The starting design is an antibody Fv, with a heavy chain (HC) and a light chain (LC), posed against ClpS, the bacterial adapter protein that hands substrates to the ClpAP protease. Every verdict on binding here is a computer's prediction about the interface, and the structures are modelled too; nothing has been measured.

Target, ClpS: MSGLKDSGVMETTREKQKQALKPPRKYKVILNNDDYTPMDFVIEVLMKFFNMDSERATDVMYRVHHEGRAVCGIYPADIAYTKVEQVNRFARDNEHPLLCSCEQE

Starting design: VH: EVQLQQSGGELAKPGASVKMSCKSSGYAFASHSMHWAKQAAGAGLEWIGYIYIVNDFTAYNAAFKGKATLAADKSSSTAYMAAAALTSEDSAVYYCARSYNNRLDYWGQGTTLTVSS VL: DVLMTQAPLTLPVSLGDQASISCRSSQALKKQYGAYNLEWYLQKPGQSPALLIYKASNRYSGVPDRFSGSGSGTDFTLKISRVEAEDLGVYYCFQSYSTTMTFGGGTKLEIK

Predicted structure:
Amino acid sequence: MSGLKDSGVMETTREKQKQALKPPRKYKVILNNDDYTPMDFVIEVLMKFFNMDSERATDVMYRVHHEGRAVCGIYPADIAYTKVEQVNRFARDNEHPLLCSCEQE
Amino acid sequence: EVQLQQSGGELAKPGASVKMSCKSSGYAFASHSMHWAKQAAGAGLEWIGYIYIVNDFTAYNAAFKGKATLAADKSSSTAYMAAAALTSEDSAVYYCARSYNNRLDYWGQGTTLTVSS
Amino acid sequence: DVLMTQAPLTLPVSLGDQASISCRSSQALKKQYGAYNLEWYLQKPGQSPALLIYKASNRYSGVPDRFSGSGSGTDFTLKISRVEAEDLGVYYCFQSYSTTMTFGGGTKLEIK
């Protein structure tokens, strides 16, 4: 990703570099409560896909249960969409209705 | 007042298919689950499966996989159960029941299916 | 699958008797969020099932206090302290703990 060093391209490259230095848009990745997904599965998801230890994962699991939803992490768009897809696929493969979603911060 | 109104009784030939409905009113249909149960004459209740209407997730009793298909239409607040390749063993009353917080707290009146021999 | 076994299959009583119905699961029902996902339903003659007890011990709205649920793990019990005519019918336990949910076989409460 290093820029080209032509004089005309150098002006365009600096503008692209300034744009690349803007923080990317961030998305909240969210778990949503349901009546059927077991506690231990929610904890497993949080540890596996959001790098939480067991104590943090347990706290977030209870927030999902008590508040209806909880933010599991905040990521750039591509990472957030990948987390959503991976978690939902993992849940369906394990026959759970757990819904992971994302929304712009 | 929560109400579940099931479609009318069905008479079917062996090998046919049927689709029954369960129309809901008085609550937020799209935020709940709908369960289905079978009760053959003189028999107990048998769980068929449920649909989680939020995301259309379905789960089935193994005995009904390939037999029953569950669906929901949020715009009409109606849940459906279809049954294929009917035999006399499918003759029963079929109930829908809404679920919230692990409670089948409201049940439809039942739909009687009779499969002729 | 979790098998739910009820006993007795038929329970003859006189009005005013106490009644006790057993429901046993083939594997332990672990608590989820502090409660067992086990329910009791009554189907009166000619009617749809109706919820009596949820989360093993909580009476549903409008259910008389003569009904009580208890139990843990594999063993659950429904008790009726004084049977009335309106209590007659078939009682079912139901586990919603497993992804494949199951009813018990039923217990018919009937007059001697």

Residues are numbered straight along each chain as shown, not by an antibody scheme.

The binder sits over a target loop running from Asn33 to Pro38, and reaches a second patch from Arg92 to Leu99. Target Tyr36 is the centrepiece: HC Ser33, His35, Tyr50 and Ser99 and LC Met101 all touch it. On one side, HC Tyr52, Asn55 and Phe57 cover the second patch, with Phe57 lying against Arg92, Glu95, His96 and Pro97. On the other, LC Gln32 and Tyr33 meet target Pro38, Met39, Met61, Tyr62 and His65. HC Asn101 and Asn102 hydrogen-bond to target Asp35.

## Trial 1: HC Tyr50 and LC Gln32

If HC tyrosine 50 to glutamate and LC glutamine 32 to threonine are applied together, binding is predicted to go down by a large margin. The starting design remains the best so far. Tyr50, in CDR-H2, rests on target Tyr36; Gln32, in CDR-L1, touches Pro38 and Met39 and hydrogen-bonds to Met39's backbone. The variant has no trustworthy modelled pose, so its new contacts can't be read. Plausibly, a charged glutamate replaces an aromatic ring poorly here.

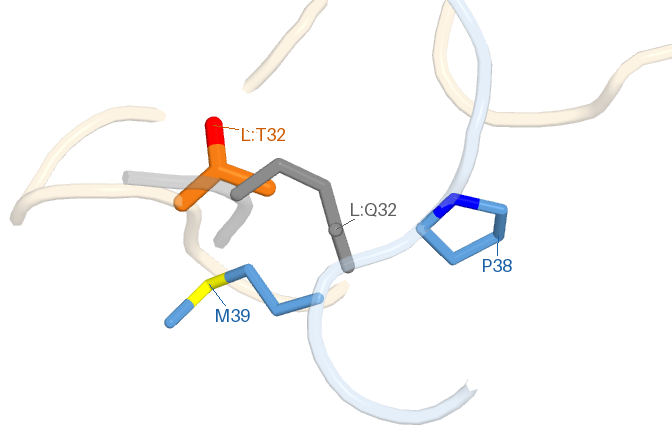
LC glutamine 32 to threonine near target Pro38 and Met39, with the old side chain gray, the new one orange and the target blue. Here and below, any dashes link polar atoms that lie close in one sampled model; a bond that most other predictions lack is treated as absent in the text.

## Trial 2: HC Asn55, HC Phe57 and LC Gln32

Following HC asparagine 55 to serine, HC phenylalanine 57 to threonine and LC glutamine 32 to aspartate, this binder is predicted to bind the target much less tightly. None is kept. Asn55 had a side-chain hydrogen bond to the backbone of target Pro97, and Phe57 covered Arg92, Glu95, His96 and Pro97. Again the model finds no reliable placement. Threonine is far smaller than phenylalanine, which probably matters on so broad a surface, but three substitutions came together.

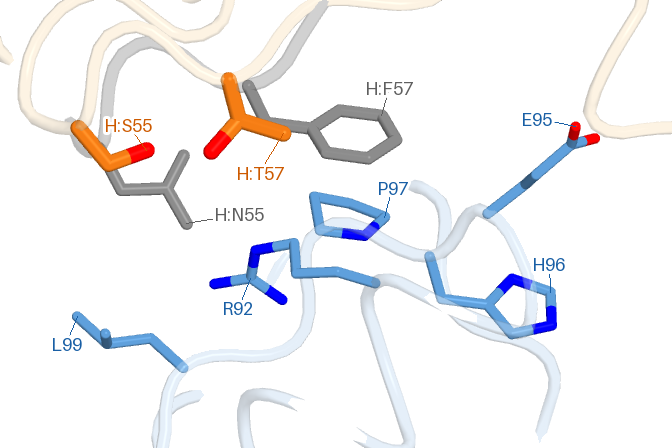
HC phenylalanine 57 to threonine and HC asparagine 55 to serine, with target Arg92, Glu95, His96, Pro97 and Leu99.

## Trial 3: HC Tyr52 and LC Thr99

HC tyrosine 52 to arginine plus LC threonine 99 to arginine, against the best design so far: predicted advantage to the variant. Both substitutions carry forward. Tyr52, in CDR-H2, lay on target Asp34 and Pro97. Arg52 keeps to Asp34, now with a salt bridge, and its side chain hydrogen-bonds to the backbones of Asn33 and Pro97. In CDR-L3, Thr99 made only marginal contact with Glu95 and His96, while Arg99 forms a salt bridge with Glu95. Pairing positive side chains with acidic target residues may explain the gain, though the trial can't split the credit. HC Ser33 loses its contact with Tyr36.

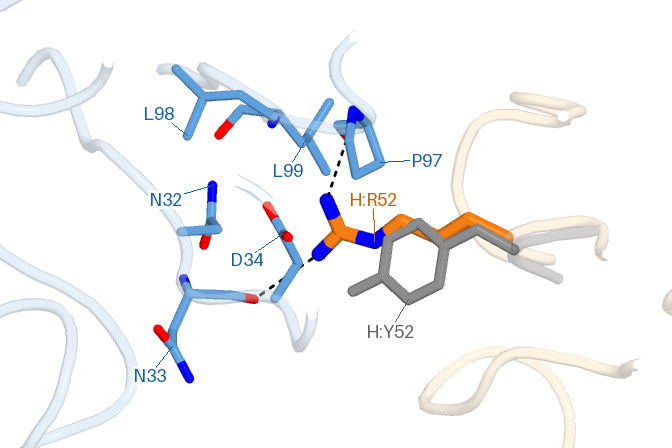
HC tyrosine 52 to arginine, with target Asn32, Asn33, Asp34, Pro97, Leu98 and Leu99.

## Trial 4: HC Ser33, HC Ile53 and HC Asn102

If HC serine 33 to isoleucine, HC isoleucine 53 to proline and HC asparagine 102 to glycine are applied, binding is predicted to go up. All three join the best design so far. Ser33, in CDR-H1, had no steady contact in the previous best; Ile33 reaches target Tyr36, perhaps because it is larger and greasier. Position 53 touches nothing steadily before or after. In CDR-H3, Gly102 gives up the asparagine's side-chain contacts with Asp35 but keeps a backbone hydrogen bond to it. The LC Arg99 salt bridge with Glu95 disappears, so not every change in contacts is a gain.

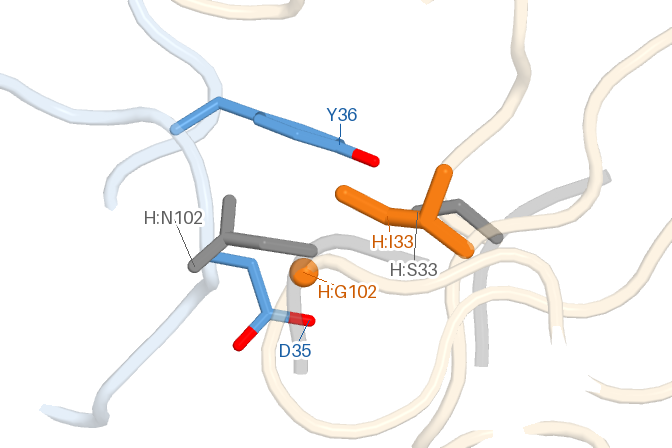
HC asparagine 102 to glycine and HC serine 33 to isoleucine, beside target Asp35 and Tyr36.

## Trial 5: HC Asn55 and LC Tyr33

Following HC asparagine 55 to aspartate and LC tyrosine 33 to methionine, this binder is predicted to bind the target much less tightly. Neither is kept. Asp55 trades the bond to Pro97's backbone for a salt bridge with target Arg92. Met33 still touches Met39, Met61, Tyr62 and His65, just as the tyrosine did. Meanwhile HC Arg52 leaves Asp34, losing that salt bridge, and ends up near the like-charged Arg92. That displacement may account for some of the loss; the contacts at LC 33 don't.

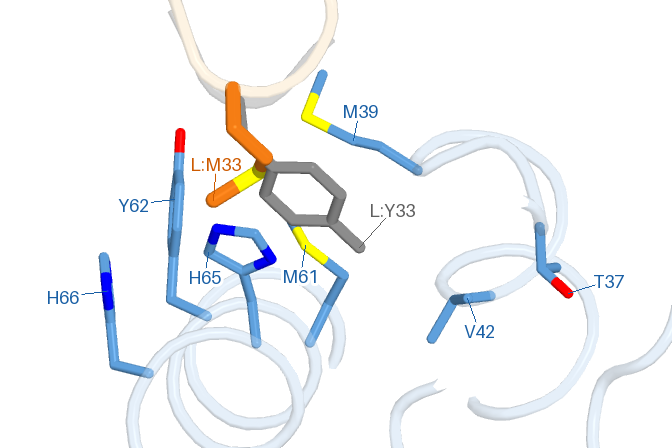
LC tyrosine 33 to methionine, with target Thr37, Met39, Val42, Met61, Tyr62, His65 and His66.

## Trial 6: HC Asn101 and LC Arg99

HC asparagine 101 to aspartate plus LC arginine 99 to lysine, against the best design so far: predicted advantage to the variant. Both are carried forward. Asp101, in CDR-H3, keeps the backbone hydrogen bond to target Asp35, but puts a like charge close to it. Lys99 keeps the arginine's side-chain hydrogen bond to Asn94's backbone and its contact with Glu95, and adds a salt bridge to Glu95. That opposite-charge pairing is the likelier source of the gain, though neither substitution was tested alone.

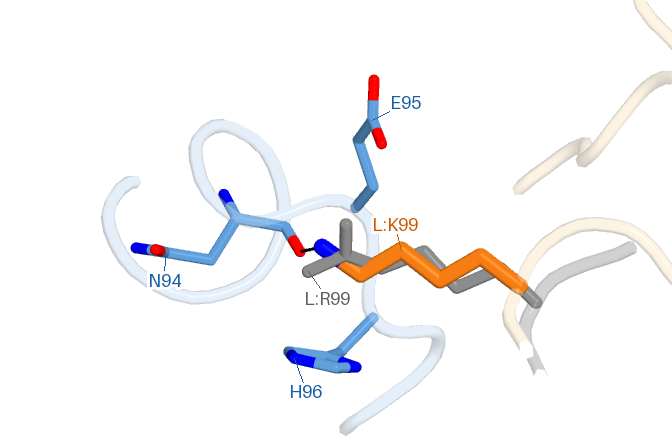
LC arginine 99 to lysine, with target Asn94, Glu95 and His96.

## Trial 7: HC Tyr50 and HC Gly102

If HC tyrosine 50 to tryptophan and HC glycine 102 to tryptophan are applied, binding is predicted to go down by a large margin. The best design so far is unchanged. Tyr50 lies against target Tyr36, and Gly102 makes backbone hydrogen bonds to Asp35 and Tyr36. No dependable pose emerges for the variant. Tryptophan is aromatic, so lack of a ring isn't the problem; added bulk is a reasonable suspect at both positions.

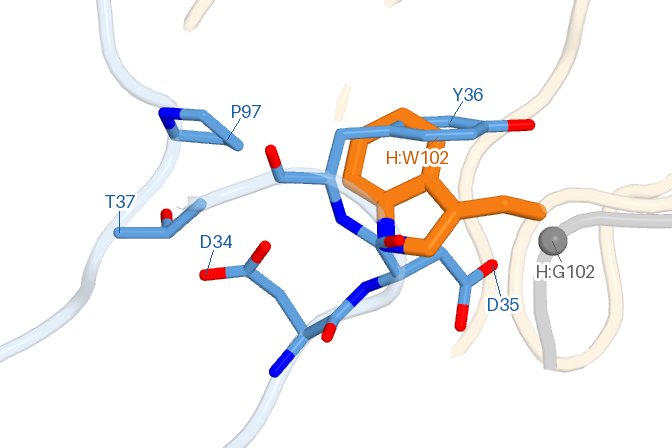
HC glycine 102 to tryptophan, with target Asp34, Asp35, Tyr36, Thr37 and Pro97.

## Trial 8: HC Gly102 and LC Ser96

Following HC glycine 102 to isoleucine and LC serine 96 to methionine, this binder is predicted to bind the target less tightly. Neither is kept. Ile102 touches target Asp35 and Tyr36 but loses the glycine's backbone hydrogen bonds to both. HC Ser99 and Asp101 also lose their hydrogen bonds to Asp35. Met96, in CDR-L3, still rests on Tyr36, as the serine did. The likely cost is polar: greasy contact doesn't replace the lost hydrogen bonds.

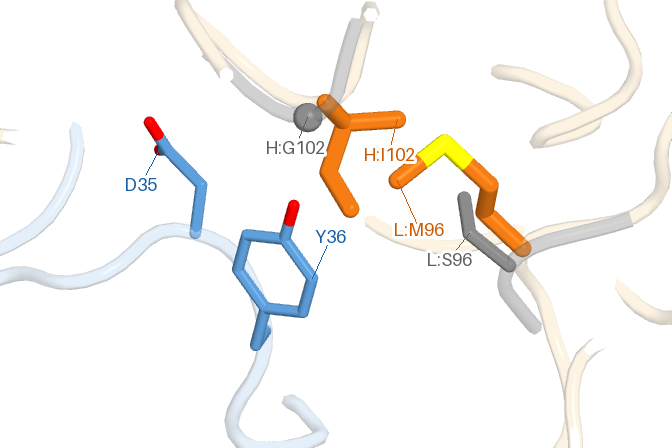
HC glycine 102 to isoleucine and LC serine 96 to methionine, around target Asp35 and Tyr36.

## Trial 9: HC Arg52 and LC Tyr33

HC arginine 52 to tyrosine plus LC tyrosine 33 to phenylalanine, against the best design so far: a predicted tie. The best design stays as it was. Tyr52 touches target Asp34 and Pro97 but gives up the arginine's salt bridge and hydrogen bonds. Phe33 retains all four of the tyrosine's target neighbours: Met39, Met61, Tyr62 and His65. HC Ile33 also picks up Pro97. Phenylalanine keeps the aromatic ring, which may be why it's tolerated, but a small loss at one position could be hiding a small gain at the other.

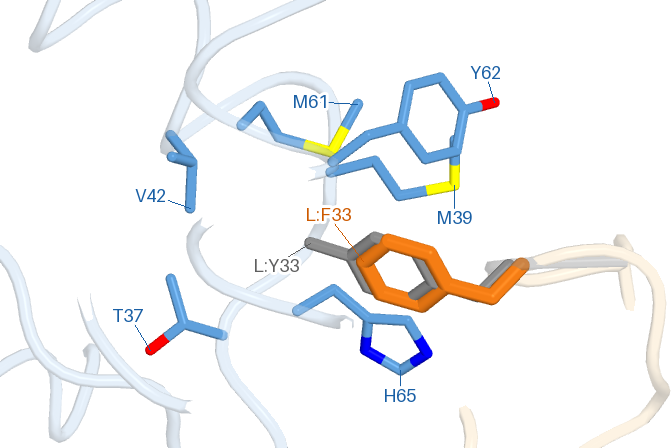
LC tyrosine 33 to phenylalanine, with target Thr37, Met39, Val42, Met61, Tyr62 and His65.

## Trial 10: HC Phe57 and LC Tyr33

If HC phenylalanine 57 to alanine and LC tyrosine 33 to leucine are applied, binding is predicted to go down by a large margin. Neither is kept. Each replaces a broad aromatic side chain with a smaller, non-aromatic one: Phe57 over target Arg92, Glu95, His96 and Pro97, Tyr33 over Met39, Met61, Tyr62 and His65. The model can't place the variant with confidence. Losing aromatic surface is the probable problem, with the blame undivided.

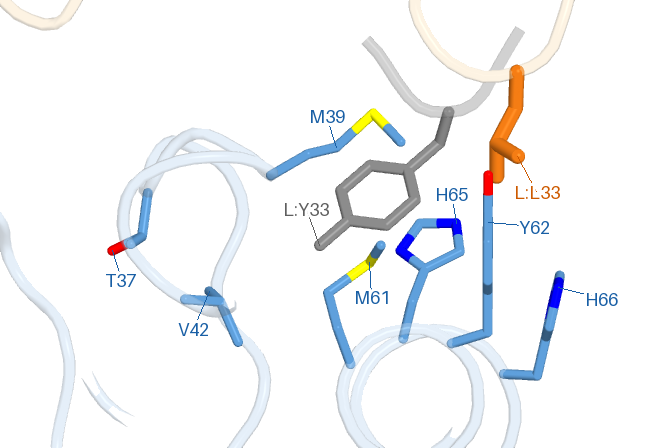
LC tyrosine 33 to leucine, with target Thr37, Met39, Val42, Met61, Tyr62, His65 and His66.

## Trial 11: HC His35 and HC Tyr100

Following HC histidine 35 to glutamate and HC tyrosine 100 to isoleucine, this binder is predicted to bind the target less tightly. Neither is kept. Glu35, in CDR-H1, still touches and hydrogen-bonds to target Tyr36, as the histidine did. Position 100, in CDR-H3, only grazes Asp35 either way. The one recorded loss is Gly102's backbone hydrogen bond to Asp35. That might contribute, but the contacts don't fully explain the result.

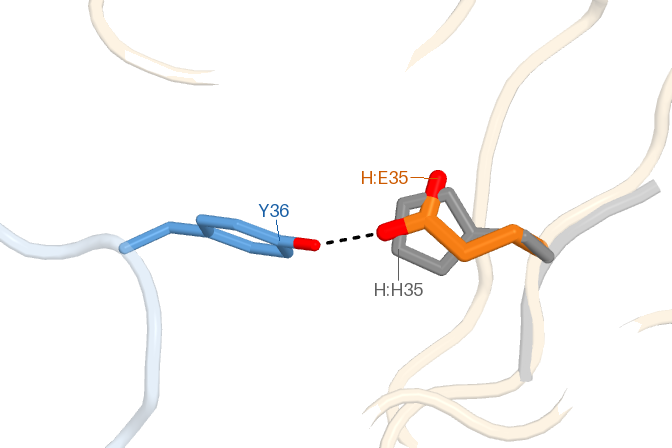
HC histidine 35 to glutamate, beside target Tyr36.

## Trial 12: HC Ile33, HC Gly102 and LC Lys99

HC isoleucine 33 to valine, HC glycine 102 to aspartate and LC lysine 99 to arginine, against the best design so far: predicted large advantage to the best design so far. All three are dropped. Ile33 touches target Tyr36, Gly102 bonds through its backbone to Asp35 and Tyr36, and Lys99 pairs with Glu95. The variant's pose is too uncertain to compare. Arg99 sat in an earlier best design, so it seems an unlikely sole culprit; Asp102 would bring negative charge towards Asp35, a more plausible one.

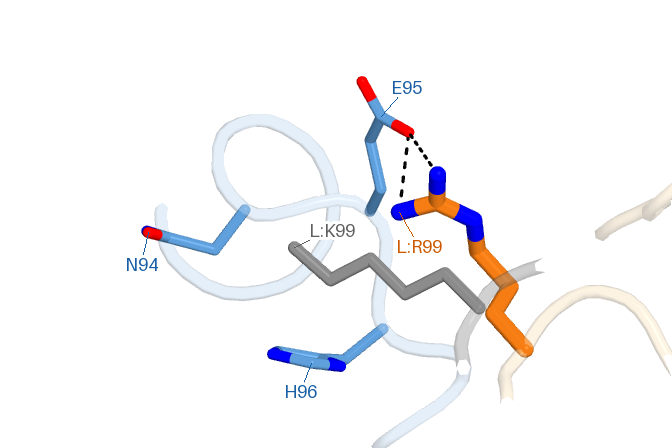
LC lysine 99 to arginine, with target Asn94, Glu95 and His96.

## Trial 13: HC Ile33, HC Tyr50 and LC Ser96

If HC isoleucine 33 to proline, HC tyrosine 50 to glutamate and LC serine 96 to arginine are applied, binding is predicted to go down by a large margin. None is kept. All three original residues lie against target Tyr36, so the trial disturbs the centre of the interface from three directions. No credible pose comes out. Swapping Tyr50's ring for a charge is a likely contributor, but the trial can't separate it from the others.

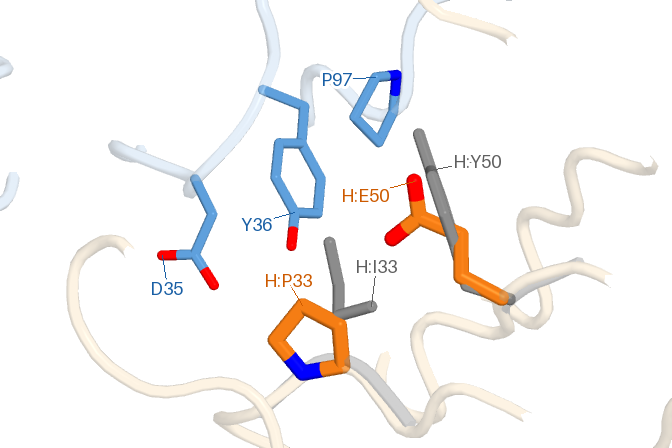
HC isoleucine 33 to proline and HC tyrosine 50 to glutamate, with target Asp35, Tyr36 and Pro97.

## Trial 14: HC Ser99, HC Gly102 and LC Lys99

Following HC serine 99 to aspartate, HC glycine 102 to proline and LC lysine 99 to glutamine, this binder is predicted to bind the target much less tightly. None is kept. Ser99 hydrogen-bonds to target Asp35 and Tyr36, Gly102 does so through its backbone, and Lys99 has its salt bridge with Glu95. The variant can't be placed reliably. Charge probably counts against it: Asp99 would face acidic Asp35, and neutral Gln99 can't form the salt bridge.

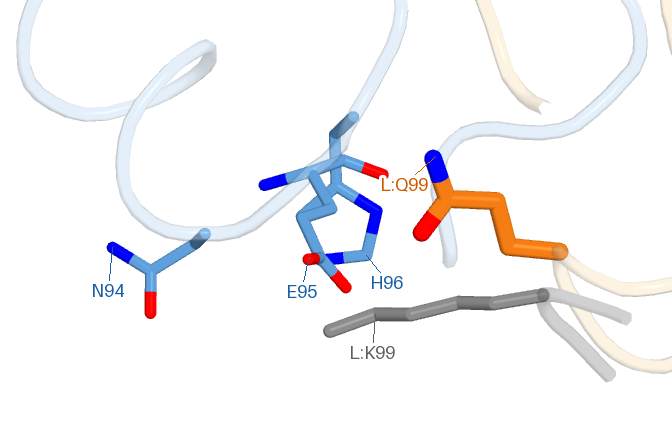
LC lysine 99 to glutamine, with target Asn94, Glu95 and His96.

## Trial 15: HC Gly102 and LC Ser96

HC glycine 102 to alanine plus LC serine 96 to aspartate, against the best design so far: predicted large advantage to the best design so far. Neither is kept. Ala102 is left with only fleeting contact with target Asp35 and Tyr36, and its backbone hydrogen bonds are gone. Asp96 still touches Tyr36. The whole pose shifts, and LC Gln32 loses Pro38. The lost backbone bonds probably hurt, but Asp96 could equally have driven the shift.

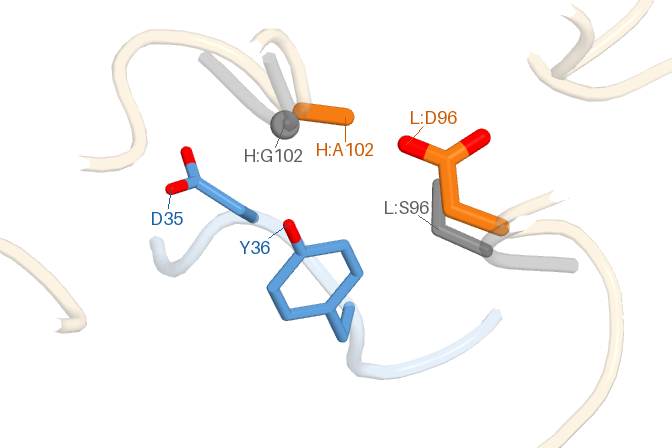
HC glycine 102 to alanine and LC serine 96 to aspartate, around target Asp35 and Tyr36.

## Trial 16: HC Phe57 and HC Ser99

If HC phenylalanine 57 to valine and HC serine 99 to tyrosine are applied, binding is predicted to go down by a large margin. Neither is kept. Phe57 spans target Arg92, Glu95, His96 and Pro97; Ser99 is a small residue hydrogen-bonded to Asp35 and Tyr36. There is no convincing pose to inspect. Valine offers much less surface than phenylalanine, and tyrosine is much bulkier than serine, so size is the natural suspect on both counts.

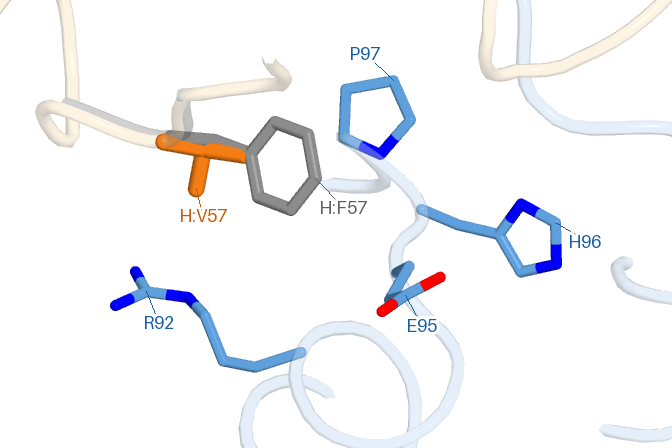
HC phenylalanine 57 to valine, with target Arg92, Glu95, His96 and Pro97.

## Trial 17: HC Tyr100 and LC Tyr33

Following HC tyrosine 100 to arginine and LC tyrosine 33 to threonine, this binder is predicted to bind the target much less tightly. Neither is kept. Position 100 still only brushes target Asp35. Thr33, small and non-aromatic, loses Met39, Met61, Tyr62 and His65 and touches Tyr36 instead. LC Gln32 also loses its bond to Met39's backbone. New contacts from HC Arg52 to Pro97 and HC Asn55 to Arg92 don't make up the difference. The lost aromatic surface at LC 33 is the likeliest reason.

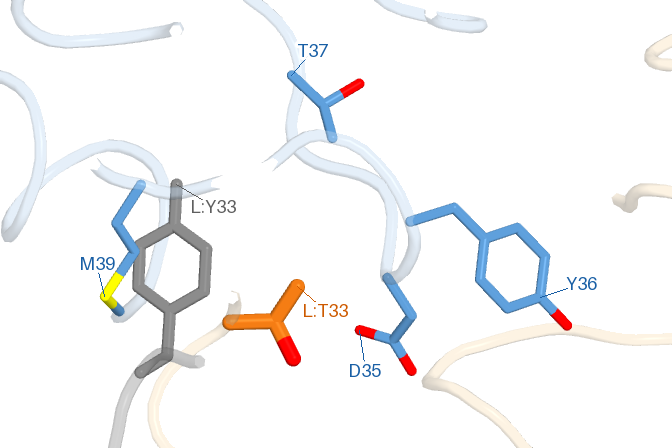
LC tyrosine 33 to threonine, with target Asp35, Tyr36, Thr37 and Met39.

## Where it ends up

The overall best is the design from trial 6, predicted to bind far better than the start. It carries HC Ile33, Arg52, Pro53, Asp101 and Gly102, and LC Lys99.

Final design: VH: EVQLQQSGGELAKPGASVKMSCKSSGYAFASHIMHWAKQAAGAGLEWIGYIRPVNDFTAYNAAFKGKATLAADKSSSTAYMAAAALTSEDSAVYYCARSYDGRLDYWGQGTTLTVSS VL: DVLMTQAPLTLPVSLGDQASISCRSSQALKKQYGAYNLEWYLQKPGQSPALLIYKASNRYSGVPDRFSGSGSGTDFTLKISRVEAEDLGVYYCFQSYSKTMTFGGGTKLEIK

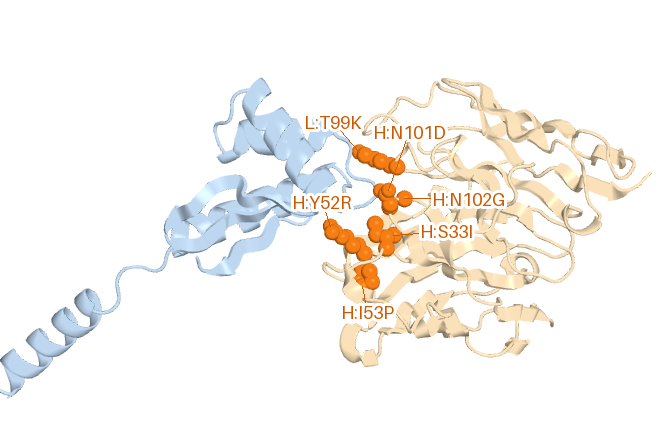
The whole final complex, with the target pale blue, the binder pale orange and the side chains that differ from the start as orange spheres.

## What this target wants from a binder

The predictions favor a snug, mostly aromatic and greasy pocket around target Tyr36. Keep HC Tyr50, since both glutamate and tryptophan appear only in heavy losses, and keep HC His35. Isoleucine suits HC 33, while valine and proline there came only in losing combinations.

The strongest pattern is aromatic surface on both flanks. HC 57 wants phenylalanine: threonine, alanine and valine all sit in large predicted losses. LC 33 wants a ring too: phenylalanine came in a tie, whereas methionine, leucine and threonine did not hold up.

Near target Asp35, keep CDR-H3 small. Glycine at HC 102 entered with a gain, and its alanine, isoleucine, tryptophan, aspartate and proline replacements all lost, though always with company. Serine looks best at HC 99, and asparagine or aspartate can serve at HC 101.

Acidic Glu95 favors a positive side chain at LC 99, with lysine in the final design. Arginine at HC 52 pairs with Asp34, but the tie with tyrosine makes it optional. Asn55 on HC and Gln32 and Ser96 on LC are best left alone; every replacement tried came with a loss, never in isolation.

Avoid, then, trimming the aromatic flanks, crowding HC 99 and 102, or adding negative charge there.